The starting design was an 81-residue helical minibinder set against an ArnR1-like winged helix-turn-helix domain-containing protein from Thermoprotei. All structures and binding outcomes described here were computed, not measured.

Target sequence: MQIDAKLALLILEELALRNGRVRKKYLKTYRMLTYWKGSEYSRKILNKLVEGRYLKIDGEYIVLLKTFKVNKSLNSIYREMRKVLASTS

Starting binder sequence: SILEKLLEIAEKRVKEAEKKLDEESLEKAYKAAGVLIRAYEKAEKEGKKISPEIVKRMEKLIDRMINVLRKFRRKEIAEEQ

Backbone model:
Amino acid sequence: MQIDAKLALLILEELALRNGRVRKKYLKTYRMLTYWKGSEYSRKILNKLVEGRYLKIDGEYIVLLKTFKVNKSLNSIYREMRKVLASTS
Amino acid sequence: SILEKLLEIAEKRVKEAEKKLDEESLEKAYKAAGVLIRAYEKAEKEGKKISPEIVKRMEKLIDRMINVLRKFRRKEIAEEQ
Repeated sequence: MQIDAKLALLILEELALRNGRVRKKYLKTYRMLTYWKGSEYSRKILNKLVEGRYLKIDGEYIVLLKTFKVNKSLNSIYREMRKVLASTS
Repeated sequence: SILEKLLEIAEKRVKEAEKKLDEESLEKAYKAAGVLIRAYEKAEKEGKKISPEIVKRMEKLIDRMINVLRKFRRKEIAEEQ
């Protein structure tokens, strides 16, 4: 089941909608991921996004590094996200 | 089966969240989906065979829930502005 990539895209979309910078505790998608599969899982997803240069962690803040078009379908970058998440399995 | 029962519950809550599009219904939906996902992963790890129909329903449910989450997030942020 390929939900990891879709959830990673939700994190990025939320960051983009919040002007690319948000405190970790207010990133609701990240908190939902923690509820679903635990803090180890949500940290892994975040770390993979850092490794892919989609975002960085700056203390308590998560900062978006790549520009996304918020009105665009997530399907257009879904394949790329699957590759990013699988590359460090 | 336990997966069918959990799936039925999650499907009901996602349907309600799609209709209401509020924080309470959304929270109930993703909590039910979380229970289902954890049960599915446990069964898969134990090597249990899971019917293809159940897998298809789970994939559709997760897509539906993700779409509701996207709609709610956009609504929430628009209201903050």

The binder rested its second and third helices on a largely helical face of the target. From helix 2, Tyr30, Lys31 and Ile37 gathered around the target's Met32, Tyr35 and Trp36. Along helix 3, Ile62, Met65, Ile66 and Leu69 covered a hydrophobic patch that included the target's Ile3, Leu7, Leu10, Met32 and Trp36. Farther along that helix, charged side chains paired with the target's Glu13, Glu14, Arg18 and Lys28. Each candidate was made from the current lead, initially this design, and compared with it.

## Candidate 1: p.Glu76Trp

Modelling p.Glu76Trp suggested poorer binding to the target, and the swap was dropped. The binder's Glu76 had formed salt bridges with the target's Arg18 and Lys28, whereas the variant could not be placed reliably. Tryptophan is bulky and uncharged, so it probably made a poor partner for these basic residues.

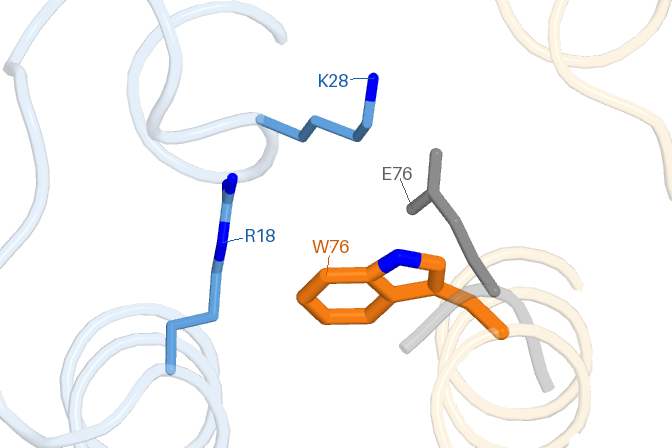
The p.Glu76Trp swap, with the old side chain in gray, the new one in orange and the target's Arg18 and Lys28 in blue. The close-ups each come from a single predicted structure, whose polar contacts are dashed; the text follows the consensus of the predictions, so the two can differ.

## Candidate 2: p.Asp63Trp/p.Arg70Phe

The predicted interaction between the target and the p.Asp63Trp/p.Arg70Phe variant suffered, so neither swap was kept. The binder's Asp63 had paired with the target's Lys6, while Arg70 had lain against the target's Leu10 and formed a salt bridge with its Glu13. No trustworthy arrangement emerged for the variant. Trading charge pairs for aromatic bulk may have been costly, but neither swap could be blamed individually.

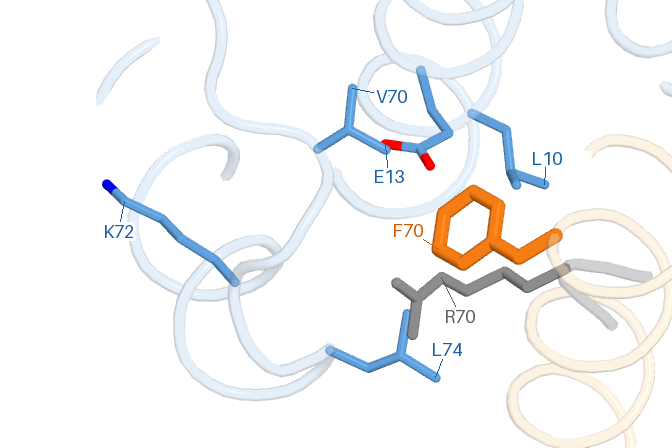
The p.Arg70Phe swap, with target residues including Leu10 and Glu13.

## Candidate 3: p.Leu69Phe

The change was p.Leu69Phe, and the binder's modelled hold on the target became tighter. Leu69 had touched the target's Leu10 and Met32; phenylalanine kept those neighbours and also reached Lys28 and Thr29. Elsewhere, the binder's Arg73 gained a hydrogen bond to the target's Leu10 backbone and a salt bridge with its Glu13, while the binder's Glu76 let go of the target's Arg18. A hydrophobic side chain with more reach than leucine seemed to suit this site. This candidate became the current lead.

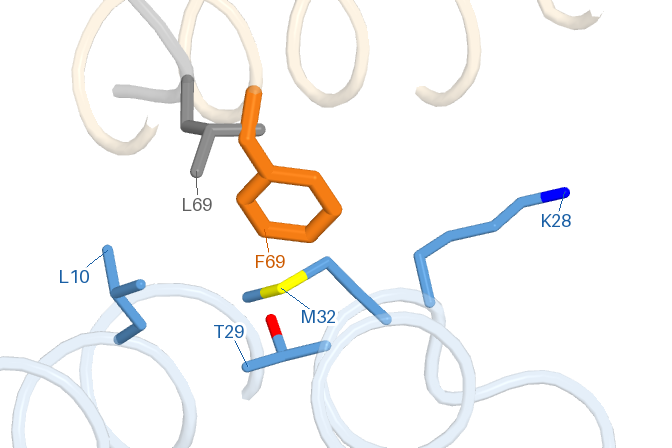
The p.Leu69Phe swap among the target's Leu10, Lys28, Thr29 and Met32.

## Candidate 4: p.Ile62Val

For p.Ile62Val, predicted binding to the target was steady, and the current lead kept Ile62. Valine, shorter by a carbon, leaned on the target's Ile3 as isoleucine had, so that carbon apparently contributed little.

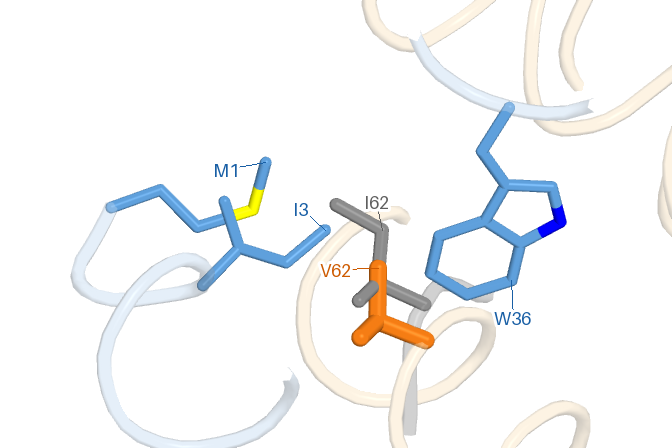
The p.Ile62Val swap with the target's Met1, Ile3 and Trp36.

## Candidate 5: p.Asp63Gln

For the p.Asp63Gln variant, computed affinity stayed level with that of the current lead, and the swap was not adopted. The salt bridge to the target's Lys6 became a hydrogen bond, and the binder's Ile62 picked up contact with the target's Trp36. A neutral polar partner appeared to serve the lysine about as well as a charged one.

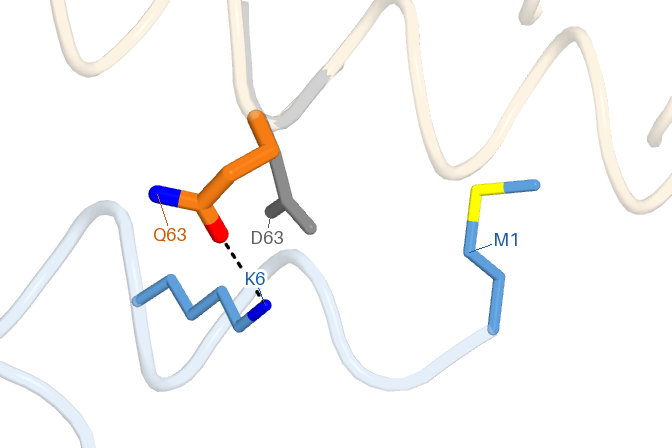
The p.Asp63Gln swap with the target's Met1 and Lys6.

## Candidate 6: p.Arg70Gln

The predicted change in binding for p.Arg70Gln was a decrease, so Arg70 stayed. In the current lead it rested on the target's Leu10 and paired with its Glu13; with glutamine, the binder's placement became uncertain. Glutamine is shorter and neutral, which suggested that arginine's charge, reach or both mattered here.

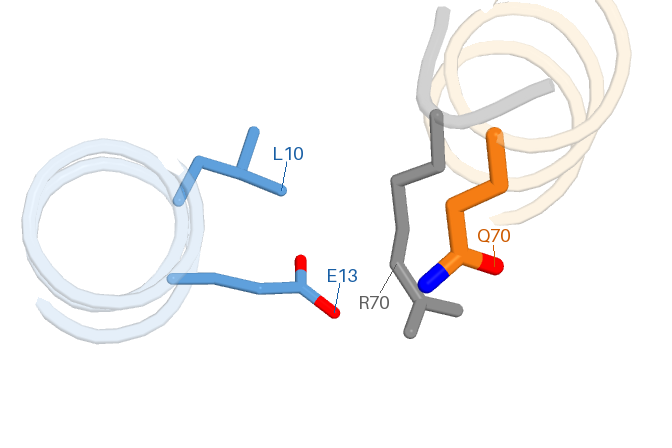
The p.Arg70Gln variant laid onto the earlier design's pose, with the target's Leu10 and Glu13.

## Candidate 7: p.Glu59Leu

Modelling p.Glu59Leu suggested unchanged binding, and the current lead stood. Glutamate and leucine both lay against the target's Met1. Chain ends are often mobile, which may be why a more hydrophobic neighbour brought no benefit.

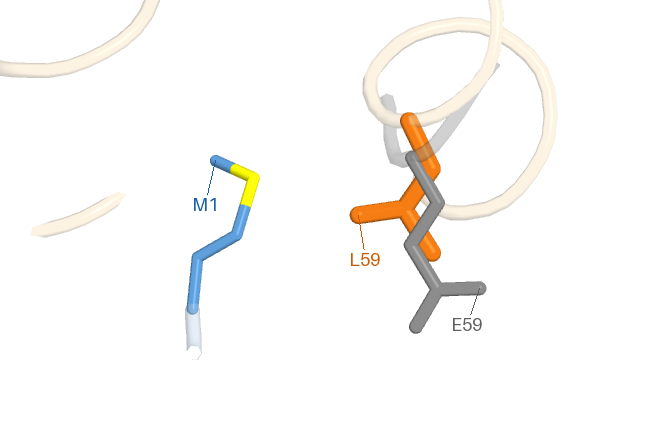
The p.Glu59Leu swap beside the target's Met1.

## Candidate 8: p.Phe69Met

The computed interaction between the target and the p.Phe69Met variant was essentially unaffected, and Phe69 was retained. Of the ring's target neighbours, methionine kept only Met32. The binder's Arg38 and Arg73 also lost hydrogen bonds, but its Glu23 and Glu76 gained salt bridges with the target's Lys28 and Arg18, respectively. These shifts may have balanced out, and an aromatic ring did not appear essential.

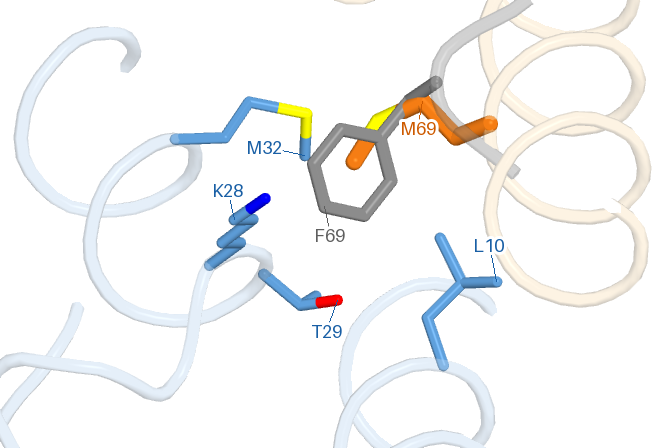
The p.Phe69Met swap among the target's Leu10, Lys28, Thr29 and Met32.

## Candidate 9: p.Phe69Tyr/p.Glu76Phe

With p.Phe69Tyr/p.Glu76Phe, the binder's predicted hold was looser, and both swaps were discarded. Tyr69 kept the ring's contacts except with the target's Lys28, and added hydrogen bonds to the target's Glu14 and Thr29. Phe76 still touched Lys28 but could not replace the salt bridge. That lost pairing, or the cost of stripping water from the tyrosine hydroxyl, may have outweighed the new hydrogen bonds; the two effects could not be separated.

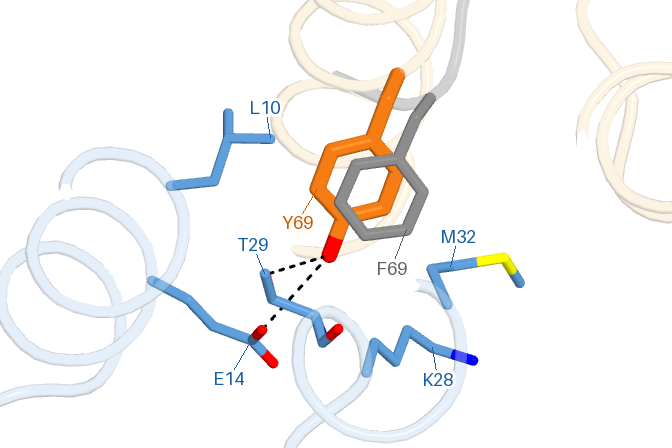
The p.Phe69Tyr swap with the target's Leu10, Glu14, Lys28, Thr29 and Met32.

## Candidate 10: p.Glu80Val

For p.Glu80Val, modelled binding was lower, so the current lead kept Glu80. The glutamate had paired with the target's Arg18 and Lys28, whereas valine found no lasting partner. The binder shifted, its Arg73 lost hydrogen bonds, and its Ile77 left the target's Arg18. The acid probably helped to anchor this end of helix 3.

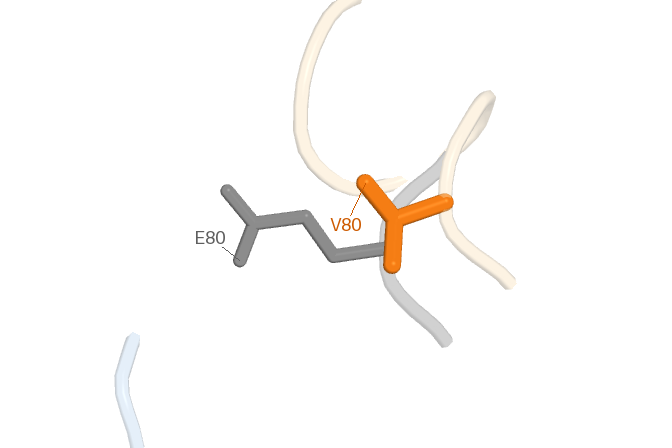
The p.Glu80Val swap, with the old binder laid onto the new pose and no target residue near enough to draw.

## Candidate 11: p.Ile62Glu

For the p.Ile62Glu variant, predicted affinity rose far above that of the current lead, which it replaced. Glu62 kept isoleucine's contact with the target's Ile3 and also reached its Trp36. On helix 2, the binder's Glu23 gained salt bridges with the target's Lys28 and Arg31, and Leu26 met the target's Met32. Meanwhile, the binder's Arg38, Glu41 and Ile77 lost links to the target's Trp36, Lys37 and Arg18, respectively.

Glutamate can pack through its methylene groups while leaving its charge exposed, and it may have let helix 2 settle differently. The local contacts alone did not explain so large a gain.

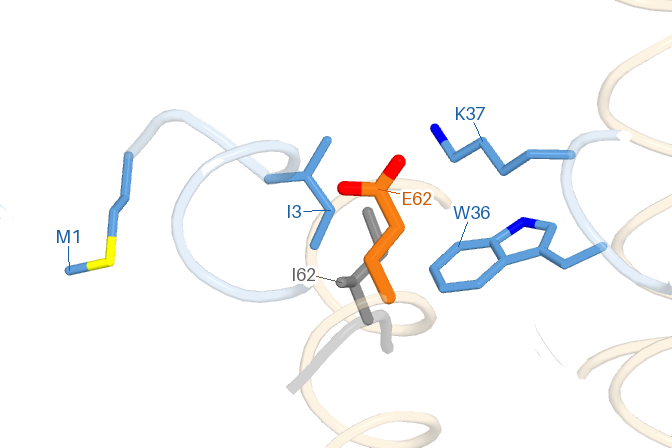
The p.Ile62Glu swap with the target's Met1, Ile3, Trp36 and Lys37.

## Candidate 12: p.Met65Ser/p.Ile77Met

The computed change in binding for p.Met65Ser/p.Ile77Met was a large decrease, and the pair was rejected. Ser65 still touched the target's Trp36, but Met77 gave up isoleucine's contact with the target's Leu17 and only grazed its Arg18. The binder's Leu26 and Glu27 lost contact with the target's Met32, and Glu27 also parted from the target's Arg31. Less hydrophobic cover for Trp36 or Leu17 could have been responsible, though neither swap was tried alone.

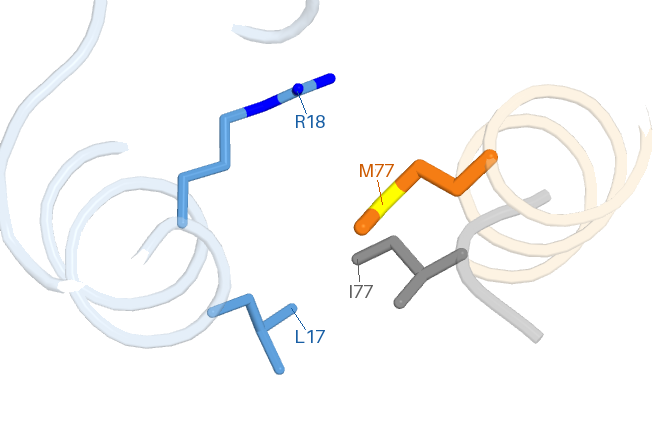
The p.Ile77Met swap with the target's Leu17 and Arg18.

## Candidate 13: p.Lys31Glu

Modelling p.Lys31Glu pointed to poorer binding, so Lys31 remained. The lysine had lain against the target's Tyr35, which glutamate merely brushed. Although the binder's Tyr30 gained contact with that ring, its Glu23, Leu26 and Glu27 lost contacts with the target's Lys28 or Met32. A long, positively charged side chain plausibly suited the aromatic ring better than a shorter acid.

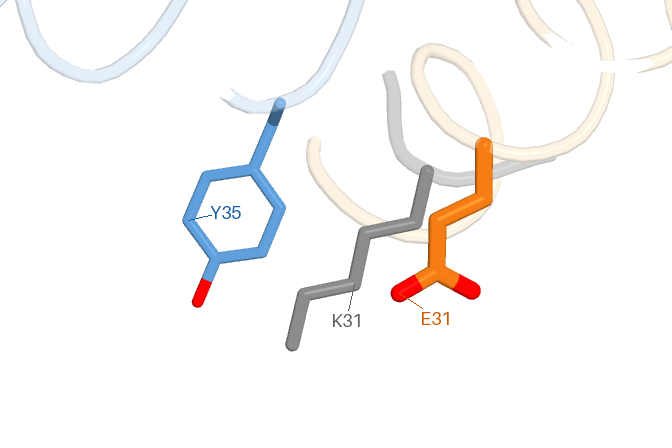
The p.Lys31Glu swap beside the target's Tyr35.

## Candidate 14: p.Arg73Leu

The predicted interaction between the target and the p.Arg73Leu variant was about the same, leaving the current lead in place. Arg73 had touched the target's Glu13, Glu14 and Leu17, with a salt bridge to Glu13 and hydrogen bonds to Thr29 and the Leu10 backbone. Leucine touched only Glu14. Polar contacts compete with water, so arginine's network may have been worth less than it looked.

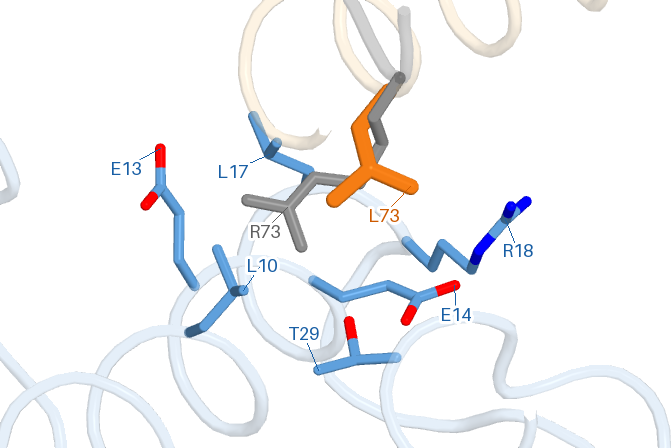
The p.Arg73Leu swap with the target's Leu10, Glu13, Glu14, Leu17, Arg18 and Thr29.

## Candidate 15: p.Ile37Tyr/p.Arg73Leu

With p.Ile37Tyr/p.Arg73Leu, the binder's modelled hold was tighter, and both swaps entered the current lead. Ile37 had scarcely reached the target's Trp36, whereas Tyr37 lay against the target's Lys37. Leu73 again traded arginine's network for contact with the target's Glu14. Because p.Arg73Leu alone had been neutral, the gain most likely came from tyrosine, at least in this pairing. Its ring may have offered a broad surface for the lysine's long side chain.

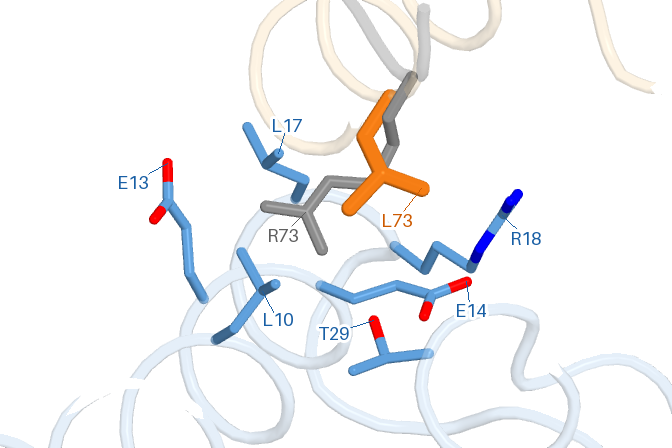
The p.Arg73Leu swap in this candidate, with the target's Leu10, Glu13, Glu14, Leu17, Arg18 and Thr29.

## Candidate 16: p.Lys31Glu/p.Ile66Phe

For p.Lys31Glu/p.Ile66Phe, predicted binding was far lower, and neither swap was carried forward. Glu31 kept contact with the target's Tyr35. Ile66 had nestled among the target's Ile3, Lys6 and Leu7, but Phe66 touched Lys6 and Leu10 instead, perhaps because the ring fitted the original niche poorly. Since p.Lys31Glu had already been unfavorable alone in an earlier lead, the loss could not be assigned solely to phenylalanine.

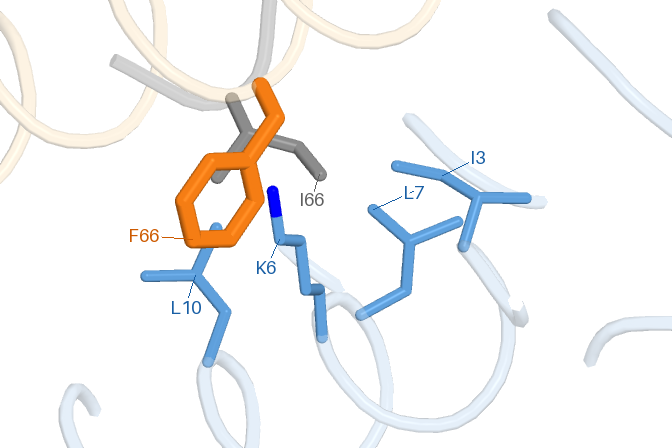
The p.Ile66Phe swap with the target's Ile3, Lys6, Leu7 and Leu10.

## The final design and the target's preferences

Candidate 15 was the best design overall. It carried p.Ile37Tyr/p.Ile62Glu/p.Leu69Phe/p.Arg73Leu, had a confidently modelled interface and was predicted to bind far better than the starting design.

Final binder sequence: SILEKLLEIAEKRVKEAEKKLDEESLEKAYKAAGVLYRAYEKAEKEGKKISPEIVKRMEKLEDRMINVFRKFLRKEIAEEQ

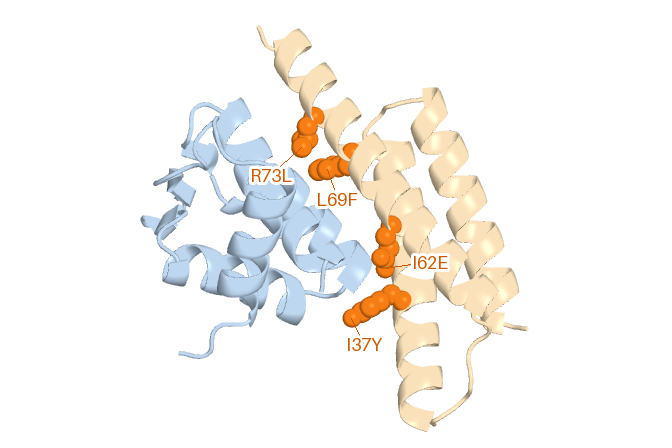
The whole final complex, with the target in pale blue, the binder in pale orange and the side chains that differ from the start as orange spheres.

The predictions favored a hydrophobic core on the binder, with Tyr30 and Met65 against the target's Trp36, Ile66 against its Ile3 and Leu7, and Phe69 between its Leu10 and Met32. Methionine did about as well at position 69. Beside this core, they favored Glu62 over isoleucine or valine, Tyr37 against the target's Lys37, and Lys31 against the target's Tyr35. They also favored complementary charges, with Arg70 facing the target's Glu13, and Glu76 and Glu80 facing its Arg18 and Lys28. Binder positions 59 and 73 tolerated leucine, and position 63 tolerated glutamine.

The predictions argued against removing the binder's charges at positions 70, 76 and 80, or placing an acid at 31. Less certainly, because they appeared only in paired swaps, Trp63, Ser65, Phe66, Tyr69 and Met77 were also binder residues to avoid.